User: The target is SOSS complex subunit B2: MNGVNDPPLFIKDIKPGLKNLNVVFIVLEIGRVTKTKDGHEVRSCKVADKTGSITISVWDEIGSLIQPGDIIRLTRGYASMWKGCLTLYTGRGGELQKIGEFCMVYSEVPNFSEPNPDYRGQQNKG
The starting design is a 66-residue minibinder: SELNKNANGIRMTPYGERIMFRALIREFRENSAAGESSAEHTRQVIRDFEEWLREEEEEIRELEAQ

Here is the predicted structure of the unmutated complex.
């Protein structure tokens, strides 16, 4: 039953350069704020689905309007390598839609934004 | 305001997107030489953001022209 309307992409299948991504994930961490010279806030946030985790760069009040535990559908997303790390962005017209909270199967490993998690024997630290 | 909110979603306005794409282009140009193995990928990313920035700037001009 994989979607009559093209199901969202799994995080493991996100590749650098893909545009118009539709991804569903749960928010795990809201990162530190960095401000641009124009006063805009940027945060790197860790998100996950059942296939692994990835970093998304969120701008301005989006970081204050989403919380760890939120289940979000990103539409018109974009993926690229940033400092060697695969990172999601909202593309032109991109949208974050909260569709639920807390009740989603997810895995923090592999972390697709880090080069190190290629060691296959490690699923969790605890 | 850089955000639009509705009952179901949050997205940036054209003004917010213009700022974001300008900053992203700068960051990728200034930091792309950090030993990445694919200068071609970095160039493509910059071109993608530049295309979107151009489209946002055109949209802003249309909004301001009424």
């Amino acid at each position: 039953m994989n979607g009559v309307n093209d199901p969202p992409l799994f995080i493991k299948d996100i590749k650098p350069g893909l545009k118009n991504l539709n991804v569903v994930f749960i928010v795990l961490e809201i990162g530190r704020v960095t401000k641009t010279k124009d006063g805009h806030e940027v945060r790197s946030c860790k998100v996950a689905d059942k296939t692994g985790s990835i970093t998304i760069s969120v701008w301005d009040e989006i970081g204050s309007l989403i919380q760890p535990g939120d289940i979000i559908r990103l539409t018109r997303g974009y993926a690229s390598m940033w400092k060697g790390c695969l990172t999601l962005y909202t593309g032109r017209g991109g949208e974050l839609q909260k569709i639920g909270e807390f009740c989603m199967v997810y895995s923090e490993v592999p972390n697709f934004s880090e080069p190190n998690p290629d060691y296959r024997g490690q699923q969790n630290k605890g | 305001s850089e955000l639009n909110k509705n009952a179901n979603g949050i997205r940036m306005t054209p003004y917010g997107e213009r700022i974001m794409f300008r900053a992203l282009i700068r960051e990728f140009r200034e930091n792309s030489a950090a030993g990445e193995s694919s200068a071609e990928h970095t160039r493509q990313v910059i071109r993608d953001f530049e295309e979107w920035l151009r489209e946002e700037e055109e949209e802003i001009r249309e909004l301001e022209a009424q």
Where do they meet?

Expert: The binder's strands lie against target Ile62, Leu65 and Leu96. Its first helix covers target Trp59, Trp82 and Tyr89, and its second runs past target Met81, Tyr78, Lys19 and Arg92. All structures and mutation effects here come from computation, not experiment.

User: What does F28H/W52M do?

Expert: It is expected to leave affinity about the same, so the start stays. In the binder's first helix, His28 keeps phenylalanine's contact with target Trp82 but loses Tyr89. In the second, Met52 holds target Tyr78 and Arg92 but lacks tryptophan's reach to Lys19 and Gly91. A new salt bridge from binder Glu51 to target Lys19 may compensate.

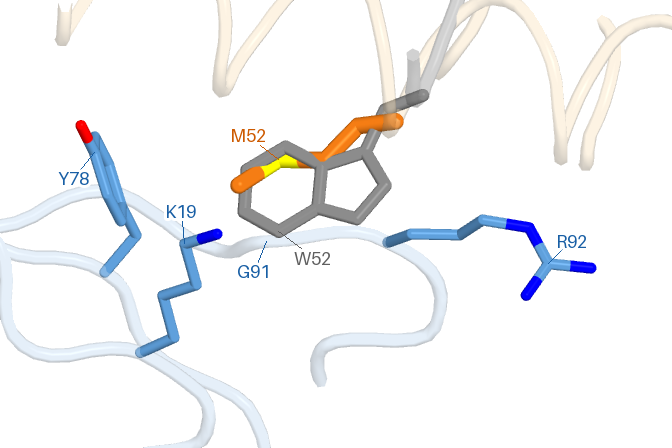
W52M beside target Lys19, Tyr78, Gly91 and Arg92, with the old side chain gray, the new orange and target residues blue. Throughout, dashed lines are the polar contacts of just the one model drawn; the description keeps to bonds found in a majority of the models.

User: And F28H alone?

Expert: Predicted affinity again holds steady, and the mutation is not kept. The smaller ring still meets target Trp82, suggesting that its lost Tyr89 contact is dispensable.

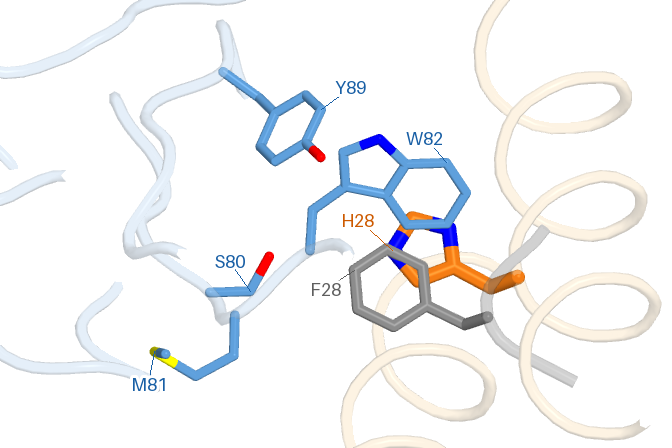
F28H with target Trp82 and Tyr89.

User: What about I10L/S37G?

Expert: This candidate is expected to enhance affinity and becomes the best design so far. On the binder's second strand, Leu10, like isoleucine, nestles against target Ile62 and Leu65 and shares a backbone hydrogen bond with Leu96. Binder loop position 37 has no lasting target contact either way. Leucine may fit better, or glycine may relax the loop, but neither is isolated.

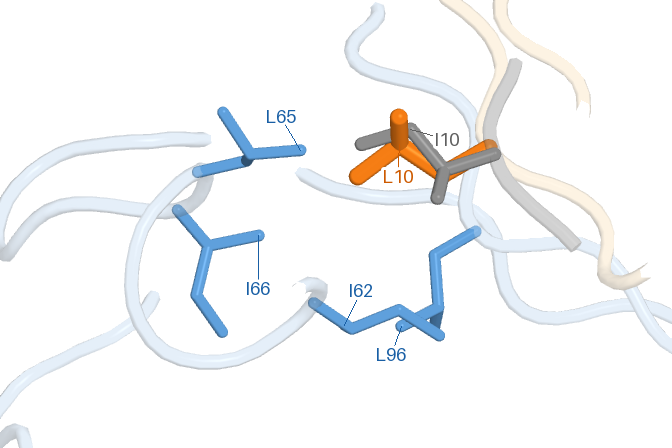
I10L among target Ile62, Leu65, Ile66 and Leu96.

User: How does D48P fare on that background?

Expert: It is expected to reduce affinity and is dropped. Binder Asp48, in the second helix, forms a salt bridge with target Lys19 and a hydrogen bond with Tyr78. Proline touches both without those bonds, and probably strains the helix.

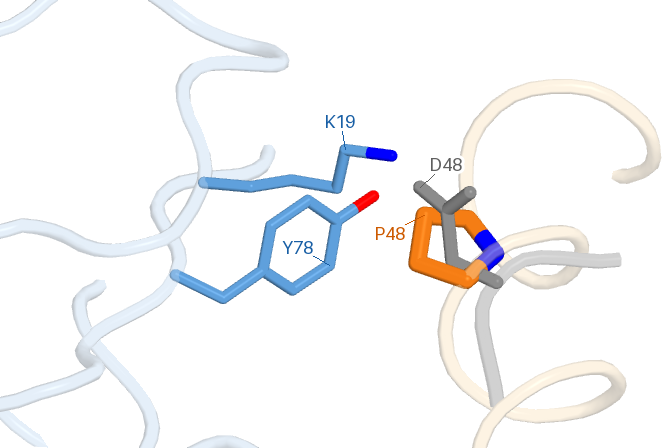
D48P with target Lys19 and Tyr78.

User: And next door, F49L?

Expert: Reduced affinity is expected, so phenylalanine stays. Its ring rests against target Tyr78, which leucine apparently cannot reach steadily. Binder Phe28 also loses target Tyr89.

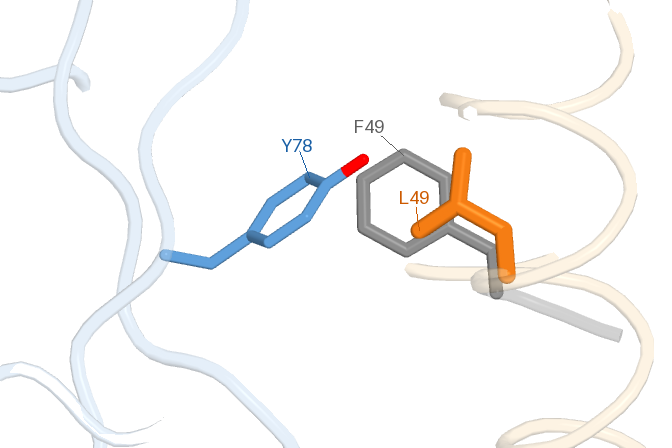
F49L with target Tyr78.

User: What happens with F28K/E56Y?

Expert: The pair is expected to reduce affinity sharply and is discarded. It replaces the binder's ring against target Trp82 and Tyr89 and its second-helix glutamate paired with target Arg92. No reliable placement emerges for this candidate, so contacts cannot show which mutation is responsible.

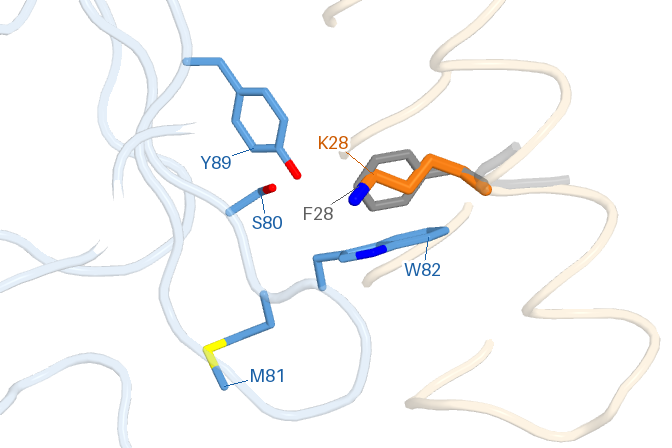
F28K laid onto the earlier design's pose, near target Trp82 and Tyr89.

User: What about H41L/D48I?

Expert: A large reduction in affinity is expected, and neither is kept. In the second helix, binder His41 touches target Pro16, Ser80 and Met81 and hydrogen-bonds to the Met81 backbone; leucine sustains none of this. Binder Ile48 remains against target Lys19 and Tyr78 without aspartate's polar bonds. Losing both polar anchors plausibly explains the drop.

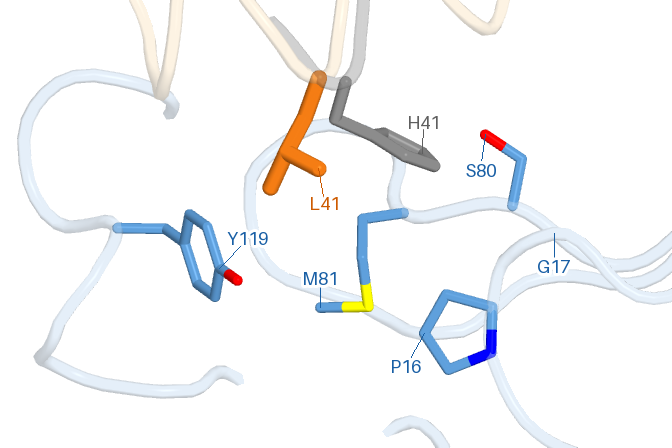
H41L near target Pro16, Ser80, Met81 and Tyr119.

User: And E27L/F28H?

Expert: Affinity is expected to stay similar, so the pair is left out. Both first-helix positions still meet target Trp82. Binder Leu27 gives up glutamate's contact with target Thr36 and its hydrogen bond to the Lys37 backbone, apparently at little cost.

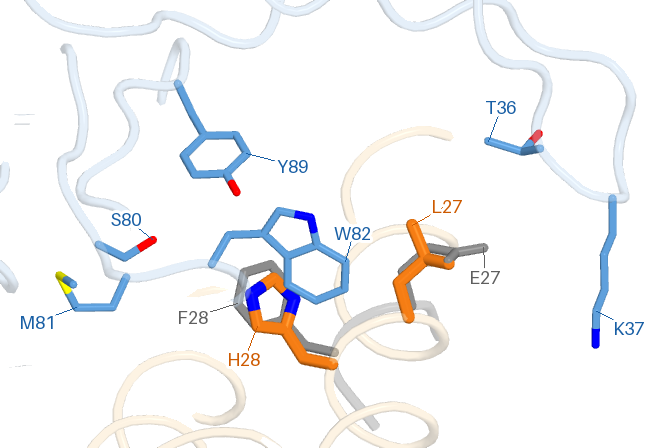
E27L and F28H with target Thr36, Lys37, Trp82 and Tyr89.

User: What does E51S do?

Expert: No appreciable change in affinity is predicted, and glutamate stays. Neither side chain at this second-helix position consistently engages the target.

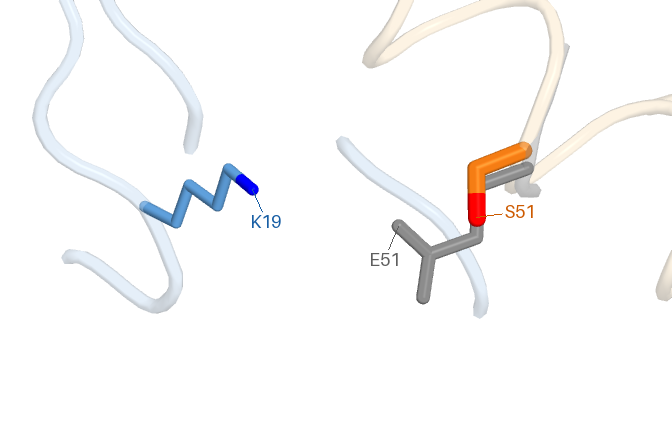
E51S near target Lys19.

User: How about F21Q/W52M?

Expert: This candidate is expected to reduce affinity and is set aside. Binder Phe21, in the first helix, lies against target Gly91 and Arg92, whereas glutamine only grazes Arg92. Binder Met52 loses tryptophan's contact with target Lys19.

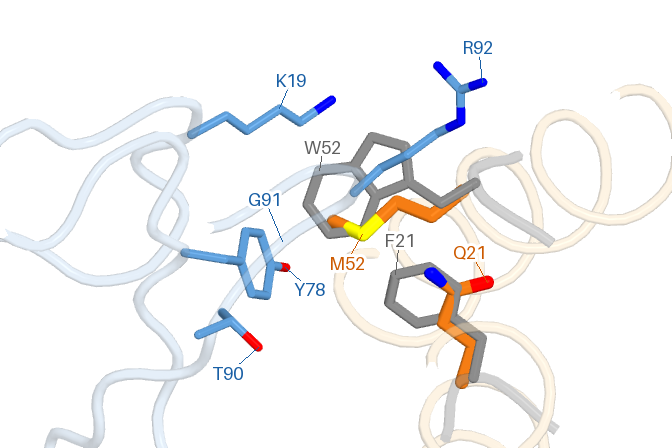
F21Q and W52M with target Lys19, Tyr78, Gly91 and Arg92.

User: And W52M by itself?

Expert: Predicted affinity is essentially unchanged, and tryptophan stays. Methionine still covers target Tyr78 and Arg92, while binder Phe49 gains target Tyr89. This implicates F21Q in the preceding loss, alone or through the combination.

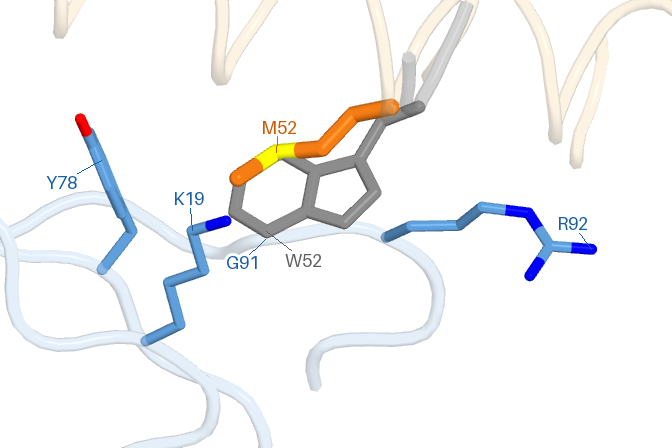
W52M with target Lys19, Tyr78, Gly91 and Arg92.

User: What does F28H alone do alongside the retained I10L/S37G?

Expert: It is again expected to preserve affinity and is not adopted. Histidine keeps target Trp82 and loses Tyr89, so a ring against Trp82 may suffice.

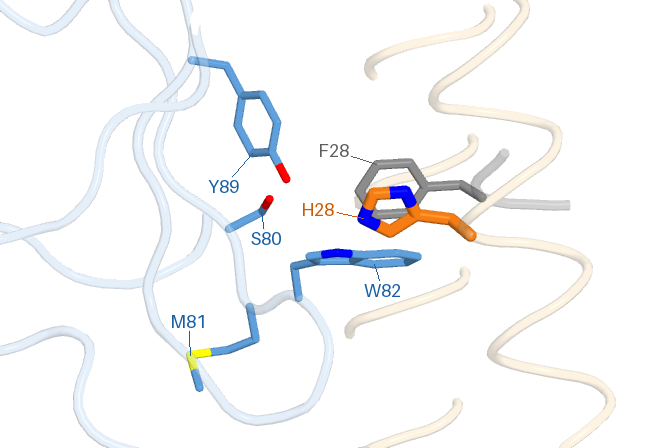
F28H near target Ser80, Met81, Trp82 and Tyr89.

User: What about E56A?

Expert: Enhanced affinity is expected, making this the best design so far. Alanine surrenders a salt bridge and only brushes target Arg92, but that arginine gains a salt bridge with binder Glu17 and a backbone hydrogen bond with binder Glu55. Removing one of several competing glutamates may let it settle into a better arrangement.

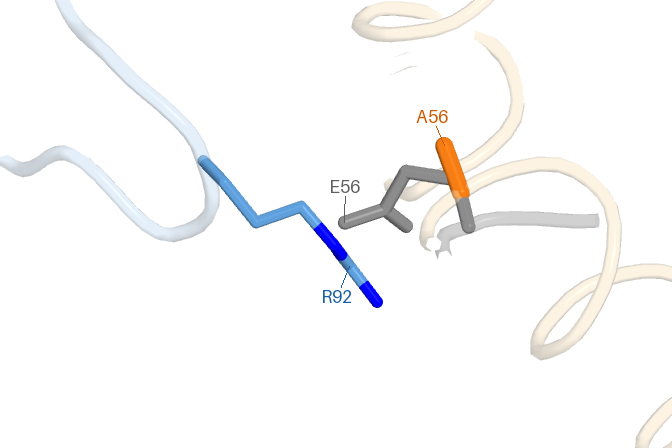
E56A beside target Arg92.

User: And L3Y/Q44M?

Expert: The pair is expected to make little difference to affinity and is not retained. On the first strand, binder Tyr3 keeps leucine's contacts with target Glu61 and Ile62, adding Asp60 and a hydrogen bond to the Trp59 backbone. Binder position 44, in the second helix, only skims target Tyr78 either way. Extra contacts need not bring a gain.

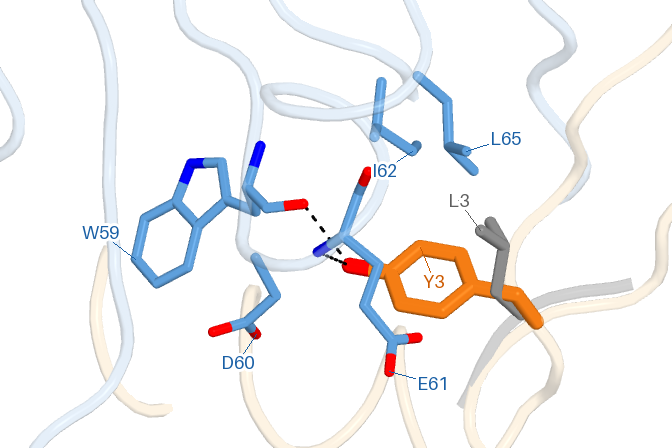
L3Y with target Trp59, Asp60, Glu61 and Ile62.

User: How does M20Q/A56Q fare?

Expert: It is expected to reduce affinity greatly and is rejected. Binder Gln20, in the first helix, meets target Trp59 as methionine does, while binder Gln56 hardly reaches target Arg92. Binder Glu17 loses its salt bridge to that arginine, which may contribute, but the contacts do not fully explain so large a loss.

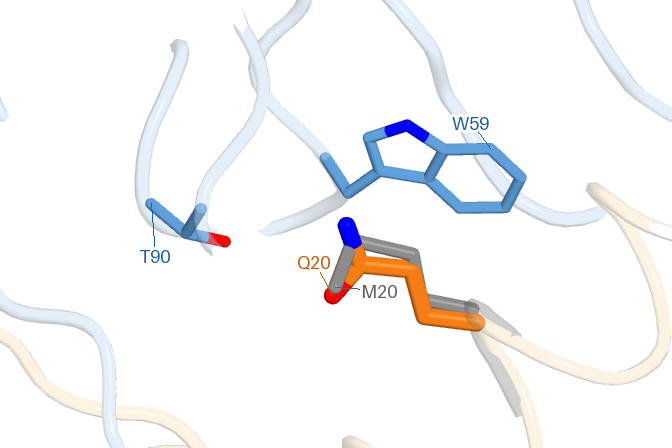
M20Q with target Trp59 and Thr90.

User: What about N31A/V45A?

Expert: Together they are expected to enhance affinity, and both join the best design so far. In the first helix, binder Ala31 keeps asparagine's contacts with target Trp82 and Lys83. In the second, binder Ala45 meets target Ser80 more lightly than valine. Smaller side chains may let the binder resettle: its Glu36 gains a salt bridge to target Lys83, although its His41 loses the hydrogen bond to target Met81. Neither mutation can be credited alone.

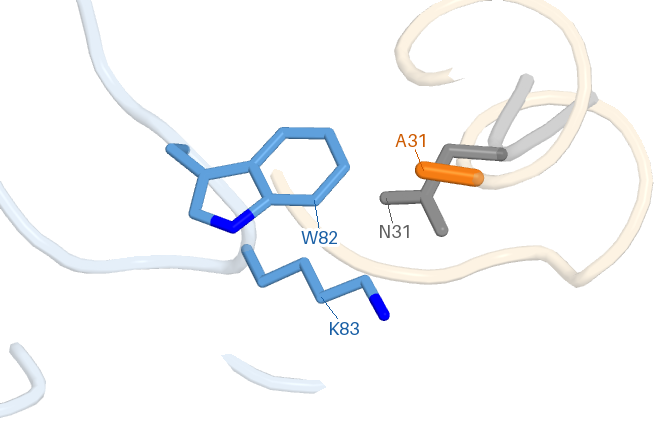
N31A with target Trp82 and Lys83.

User: And M20L?

Expert: Expected affinity is about level, so methionine stays. Leucine also leans on target Trp59, probably offering a comparable hydrophobic surface.

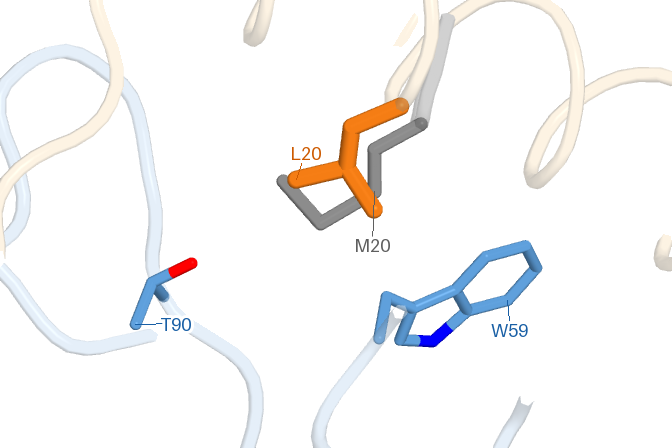
M20L with target Trp59 and Thr90.

User: What does N8E/M20Q do?

Expert: It is expected to maintain affinity and is not carried forward. Binder Glu8, in a loop, keeps asparagine's backbone hydrogen bond with target Lys98 but no longer nestles against it. Binder Gln20 stays on target Trp59 and adds hydrogen bonding to Thr90. Glutamine's acceptance here casts suspicion on A56Q earlier, though the background and partner mutation differ.

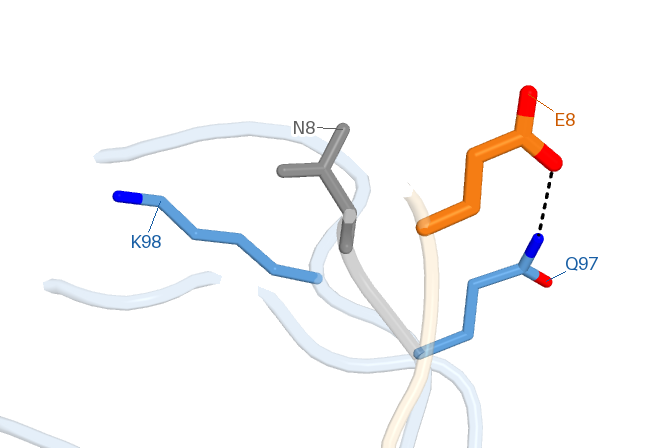
N8E with target Gln97 and Lys98.

User: And N8E/E55P?

Expert: Little change in affinity is expected, and neither is kept. Binder position 8 shifts its hydrogen bonding from target Lys98 to Gln97. Binder Pro55, in the second helix, touches target Arg92 without glutamate's salt bridge or backbone hydrogen bond. A new bridge from binder Glu51 to target Lys19 may offset that.

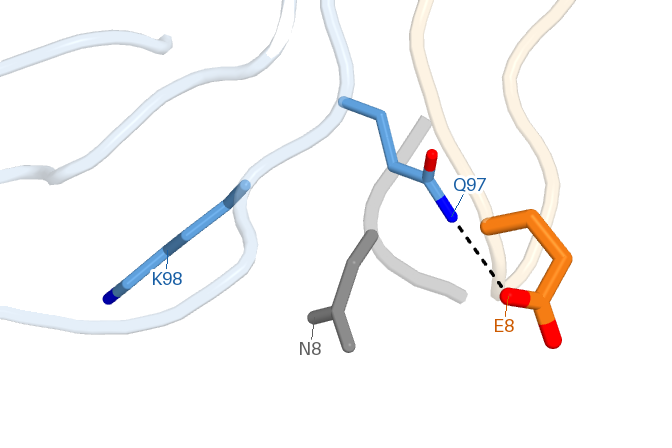
N8E beside target Gln97 and Lys98.

User: Which design is best overall?

Expert: The one carrying I10L/N31A/S37G/V45A/E56A, which is expected to enhance affinity greatly over the start and has a confidently predicted interface: SELNKNANGLRMTPYGERIMFRALIREFREASAAGEGSAEHTRQAIRDFEEWLREAEEEIRELEAQ

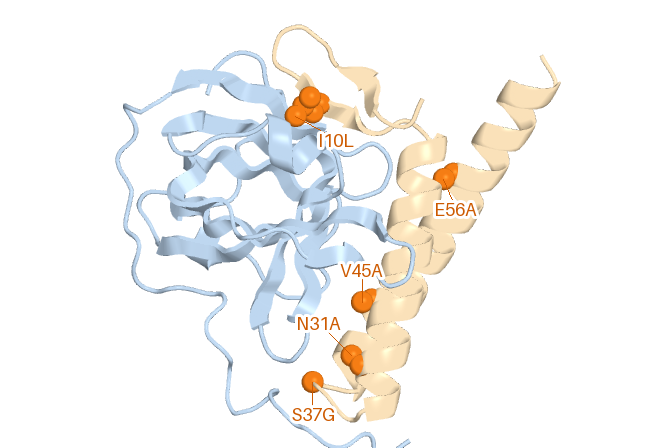
The final complex, with the target pale blue, the binder pale orange and side chains that differ from the start as orange spheres.

User: What does this target want from a binder?

Expert: The predictions favor hydrophobic cover with polar anchors. Binder Leu10 covers target Ile62 and Leu65, binder Met20 and Leu24 cover target Trp59, and binder Phe21 and Phe49 set rings against target Arg92 and Tyr78, respectively. Binder Asp48 suits target Lys19 and Tyr78, and binder His41 appears worth keeping beside target Met81, though its effect is never isolated.

They also favor glutamates at binder positions 17, 55 and 59 around target Arg92, with alanine at binder 56 and, as a pair, at 31 and 45. The binder tolerates histidine at 28, leucine at 20 and methionine at 52. The predictions argue against proline at 48, leucine at 49 and probably glutamine at 21, and most strongly against the combinations F28K/E56Y, H41L/D48I and M20Q/A56Q.